Mutations at the interface of a minibinder and a diguanylate cyclase

The target is a diguanylate cyclase from Gammaproteobacteria, or possibly one domain of it: MYIESHFQMMAKYNDRMNNQILSVVESLSPIDLTENKGAYFKSIIGTLNHILVGDIIWLSRFNLHSESYVSLKCVTTLPKPKSLSDVLYPDLKLYKCVRKKVDSALVNWLDKDINVSDFNRNLEYSNTAGIKSSRNFGELVSHLFNHQTHHRGQVSTLLNQMGHDIGATDFLYEIPEMSA

The starting design is a 68-residue minibinder: MDVYEWLLDVDLDKLDVDDPNSPEFLEVIKQGYEINPEQAFKVFNAFFPKFIKSKEELKELYDKAVSQ

The site is largely helical, with nonpolar target residues such as Leu78, Leu94, Cys97 and Val98 lying among several lysines. The binder meets it with its first and third helices and nearby loops. Residues cited with numbers above 68 belong to the target, and the rest to the binder. All structures and effects on binding are computed predictions, not measurements. Each candidate is compared with the parent sequence, the best design at that point.

1. The first candidate carries L7F and K50E. Binder Leu7 rests against target Cys97 and makes a backbone hydrogen bond to Lys101, while Lys50 has no lasting contact. With both mutations in place, the target is predicted to be engaged better, and this becomes the parent sequence. Phe7 keeps the bond and lies against Lys101, Glu50 stays free, and Asp18 gains a salt bridge to Lys73. Either the larger ring or the added negative charge could suit this lysine-rich site.

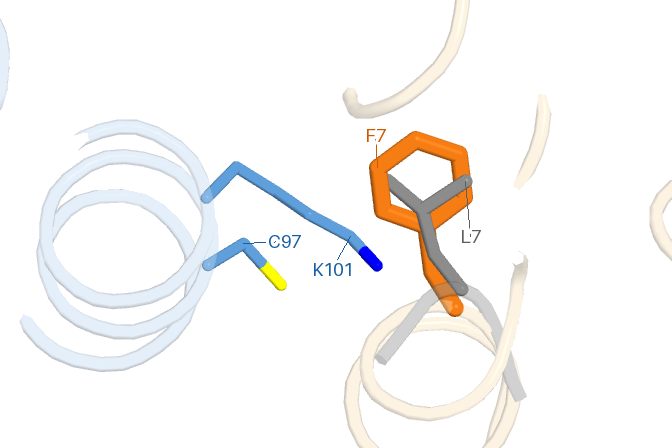
L7F beside target Cys97 and Lys101, with the old side chain gray, the new one orange and target residues blue. Throughout, dashed lines are the polar contacts of just the one model drawn; the description keeps to bonds found in a majority of the models.

2. D18T and F47R are made together. Asp18 pairs with target Lys73, and Phe47, in the third helix, nestles among Leu78, Cys97, Val98 and Lys101. The mutations are expected to weaken binding greatly. No reliable binding arrangement emerges. Arginine probably fits poorly among nonpolar groups and a lysine, although removing the salt bridge may also matter.

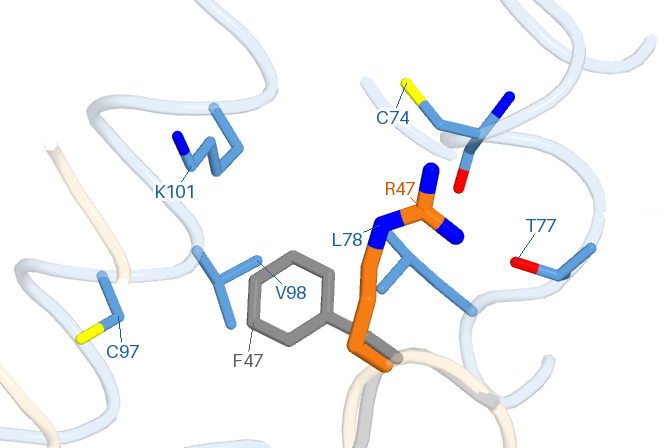
F47R laid onto the parent pose, with target Leu78, Cys97, Val98 and Lys101.

3. Y4E replaces a first-helix tyrosine that covers target Lys93, Leu94 and Cys97. When it is modeled, the complex is strongly destabilized. Glu4 only grazes those residues, which suggests that a complementary charge cannot replace the ring's broad packing surface.

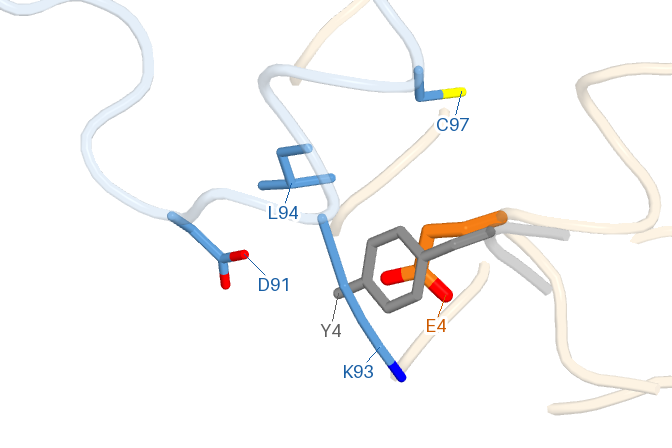
Y4E with target Lys93, Leu94 and Cys97.

4. F47Y adds a hydroxyl to the ring lodged against target Leu78, Cys97, Val98 and Lys101. Engineered into the parent sequence, it loosens predicted binding sharply. The binder can no longer be placed with confidence. The hydroxyl may lack room or a hydrogen-bonding partner in this mostly nonpolar patch.

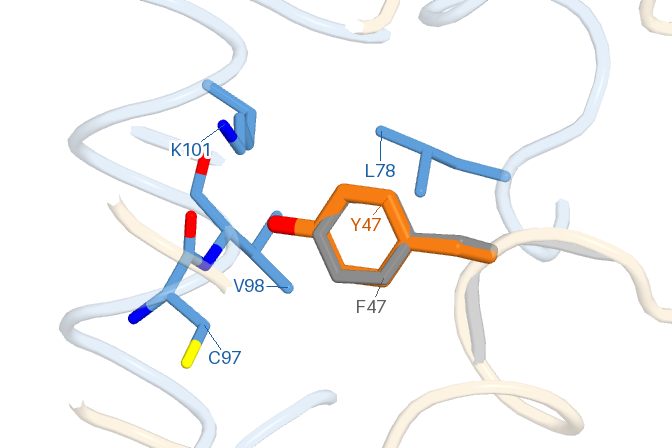
F47Y superimposed on the parent pose, with target Leu78, Cys97, Val98 and Lys101.

5. V17F enlarges a loop residue that touches target Lys73. With it in place, the modeled target is engaged better, and the mutation is carried forward. Phe17 spans Lys73, Cys74 and Thr77, so the gain likely comes from covering more surface than valine can.

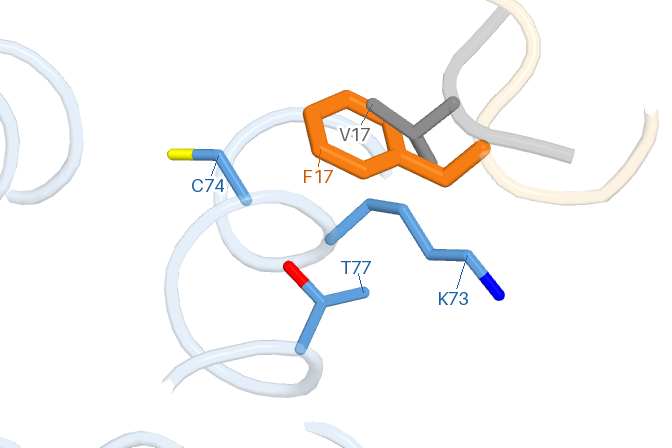
V17F with target Lys73, Cys74 and Thr77.

6. L8K and F17W alter Leu8, which lies against target Cys97 and Lys100, and Phe17, which covers Lys73, Cys74 and Thr77. The prediction is that binding weakens greatly. Trp17 keeps the same partners, but Lys8 sits near the like-charged Lys96, and the Asp18 salt bridge disappears. Repulsion is a plausible cause, though the bulkier ring may contribute.

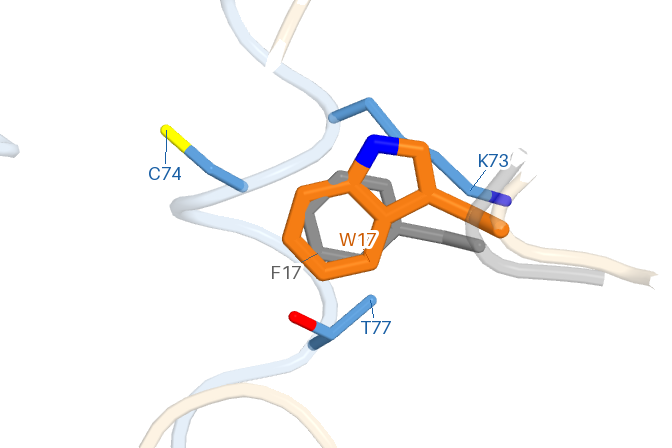
F17W with target Lys73, Cys74 and Thr77.

7. F7A and F47Q replace both phenylalanines that touch target Lys101, the second of which also meets Leu78, Cys97 and Val98. In the model, the complex is severely destabilized. No dependable pose is found. Lost nonpolar surface at either position, or both, is the likely reason.

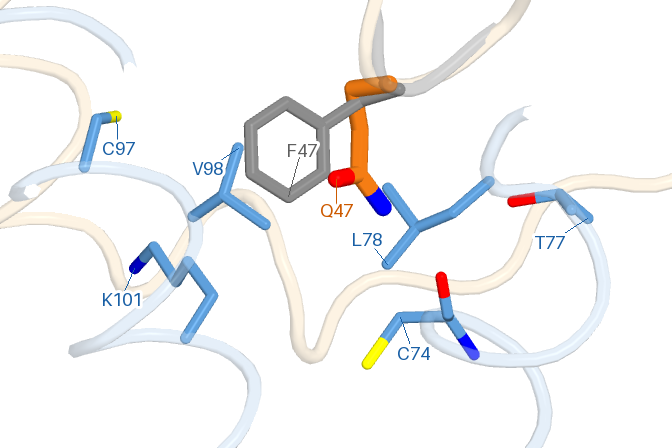
F47Q laid onto the parent pose, with target Leu78, Cys97, Val98 and Lys101.

8. Y4I and F7Y change Tyr4, which contacts target Lys93 and Leu94, and Phe7, which contacts Lys101. Introduced into the parent sequence, they loosen predicted binding. Both new side chains reach Cys97, but Leu94 loses contact with binder positions 4 and 46, and Asp2 loses its salt bridge to Lys93. Uncovering Leu94 may outweigh the new packing.

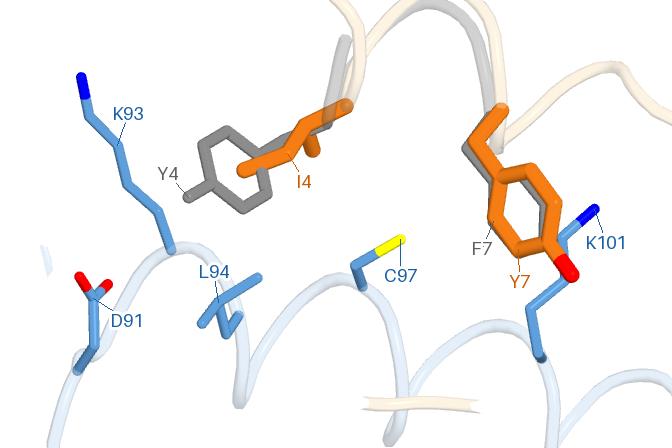
Y4I and F7Y with target Lys93, Leu94, Cys97 and Lys101.

9. L8P and L12K replace two leucines, the first against target Cys97 and Lys100, the second against Cys74 and Lys101. With these in place, predicted engagement is far poorer. The binder's placement becomes uncertain. Proline may distort the first helix, and Lys12 would bring positive charge close to Lys101.

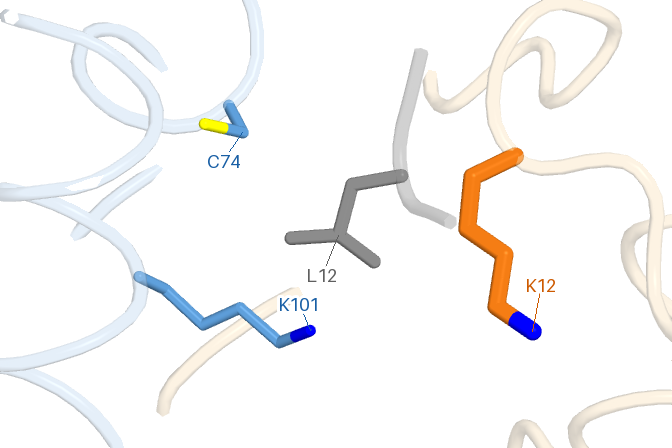
L12K superimposed on the parent pose, with target Cys74 and Lys101.

10. D2L and Y4H affect Asp2, salt-bridged to target Lys93, and Tyr4, which leans on Lys93 and Leu94. Binding is expected to be much weaker. Leu2 finds no steady partner, and His4 touches only Lys93. The smaller, more polar ring probably covers Leu94 poorly, but its effect cannot be separated from the lost salt bridge.

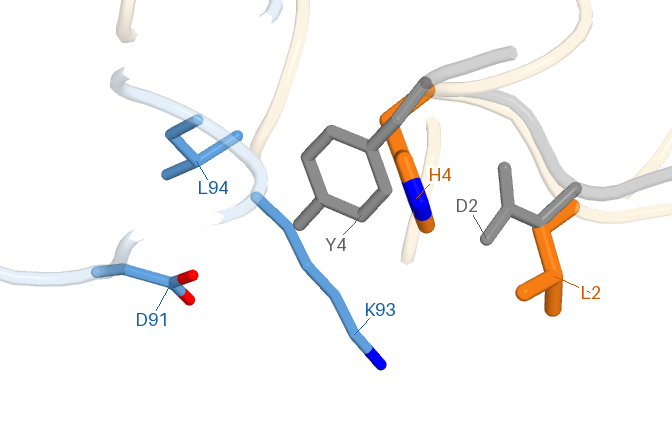
Y4H and D2L with target Asp91, Lys93 and Leu94.

11. V10Y and D18K change two loop residues. The backbone of Val10 hydrogen-bonds to target Lys101, and Asp18 pairs with Lys73. When the mutations are modeled, the complex is greatly destabilized. Tyr10 retains the backbone bond, whereas Lys18 makes no lasting contact. Charge reversal is the simplest explanation, although a cost from tyrosine remains possible.

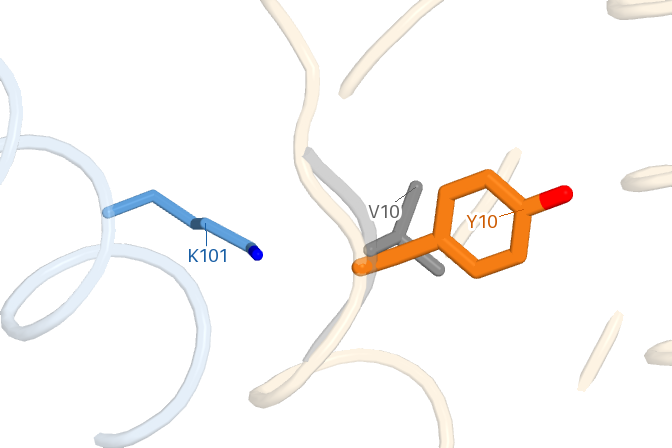
V10Y with target Lys101.

12. L8E and E50F replace Leu8, which touches target Cys97 and Lys100, and Glu50, which has no steady partner. Built into the parent sequence, they loosen computed binding. Glu8 keeps Lys100 but gives up Cys97, and Phe50 remains unengaged. Since lysine at position 8 also loses Cys97, a nonpolar side chain seems preferable to either charge.

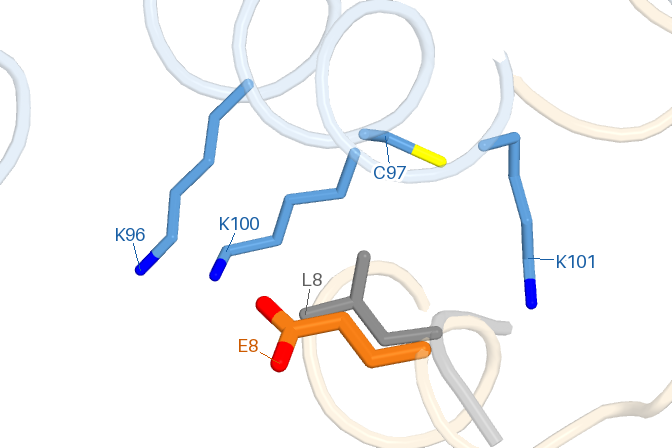
L8E with target Lys96, Cys97, Lys100 and Lys101.

13. D19N neutralizes a loop residue with no lasting target contact. With it in place, the target is predicted to be engaged about as well as before, and the parent sequence is retained. Asn19 is likewise unengaged, so this charge appears to matter little.

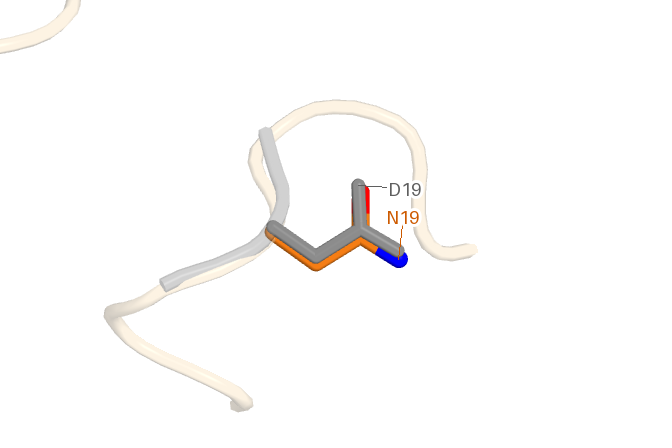
D19N, with no target residue near enough to be drawn.

14. F47M and P49G alter Phe47, set among target Leu78, Cys97, Val98 and Lys101, and Pro49, which rests on Thr77. The pair is predicted to strengthen binding and joins the parent sequence. Met47 trades Cys97 for Cys74, and Gly49 hydrogen-bonds to Thr77, backbone to backbone. Binder Lys42 and Ala46 gain contacts with Leu94 and Tyr89, respectively, while the Asp2 salt bridge is lost. A flexible nonpolar side chain and a freer loop may together let the third helix seat better.

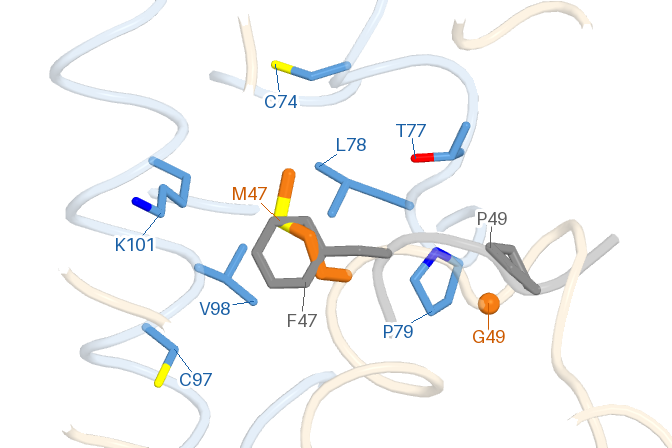
F47M and P49G with target Cys74, Thr77, Leu78, Cys97, Val98 and Lys101.

15. D2L and A46I replace Asp2, now only brushing target Lys93, and Ala46, which fits against Tyr89 and Leu94. Once they are modeled, the complex is strongly destabilized. Leu2 remains marginal, while Ile46 still touches Tyr89 but loses both Leu94 and a backbone hydrogen bond to Tyr89. The branched side chain may be too bulky for this close approach.

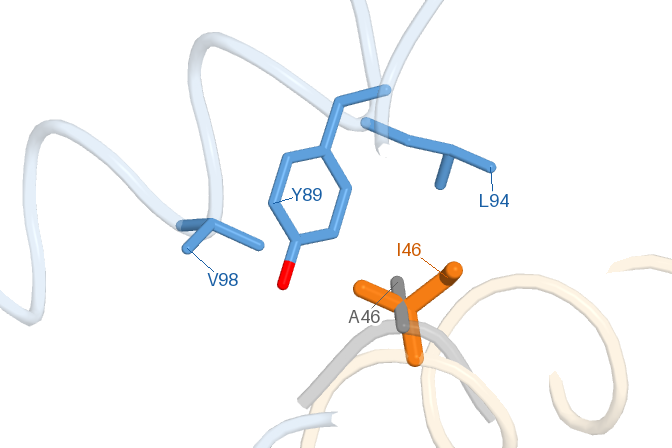
A46I with target Tyr89, Leu94 and Val98.

16. Y4F and F7L change Tyr4, lying across target Lys93, Leu94 and Cys97, and Phe7, against Cys97 and Lys101. Engineered into the parent sequence, they greatly loosen predicted binding. Phe4 keeps the same partners, but Leu7 touches only Cys97, and the backbone bonds from positions 7 and 8 to Lys101 vanish. The ring at position 7 may help align that backbone, though the missing tyrosine hydroxyl could also count.

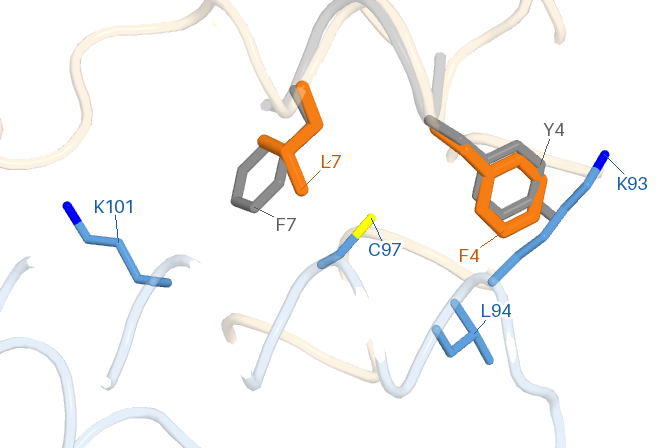
Y4F and F7L with target Lys93, Leu94, Cys97 and Lys101.

The best design is candidate 14, which carries L7F, V17F, F47M, P49G and K50E. It is predicted to bind far better than the starting design, and its interface is modeled with confidence.

Its sequence is: MDVYEWFLDVDLDKLDFDDPNSPEFLEVIKQGYEINPEQAFKVFNAMFGEFIKSKEELKELYDKAVSQ

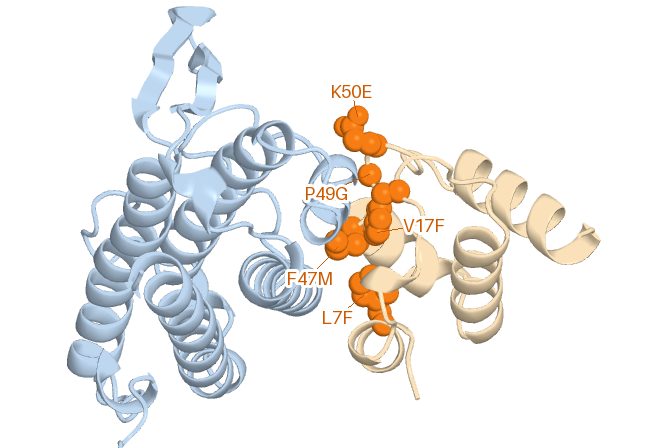
The final complex, with the target pale blue, the binder pale orange and side chains that differ from the start as orange spheres.

The predictions favor a binder that covers the nonpolar surface between the target's lysines. In the first helix, Tyr4, Phe7 and Leu8 surround target Cys97, with Tyr4 also covering Leu94, while the backbone at positions 7, 8 and 10 holds Lys101. In the following loop, the preferred arrangement has nonpolar Leu12, phenylalanine at 17 and an acidic residue at 18 facing Lys73. The third helix and its loop fare best with small Ala46 against Tyr89, nonpolar Met47 against Leu78 and Val98, and Gly49 and Glu50 bonding through their backbones to Thr77.

Single mutations argue most directly against glutamate at position 4 and tyrosine at 47. With less certainty, because the mutations come in pairs, the predictions also disfavor other replacements of Tyr4, smaller residues at 7, charge or proline at 8, lysine at 12 or 18, bulk at 46, and charged or polar side chains at 47.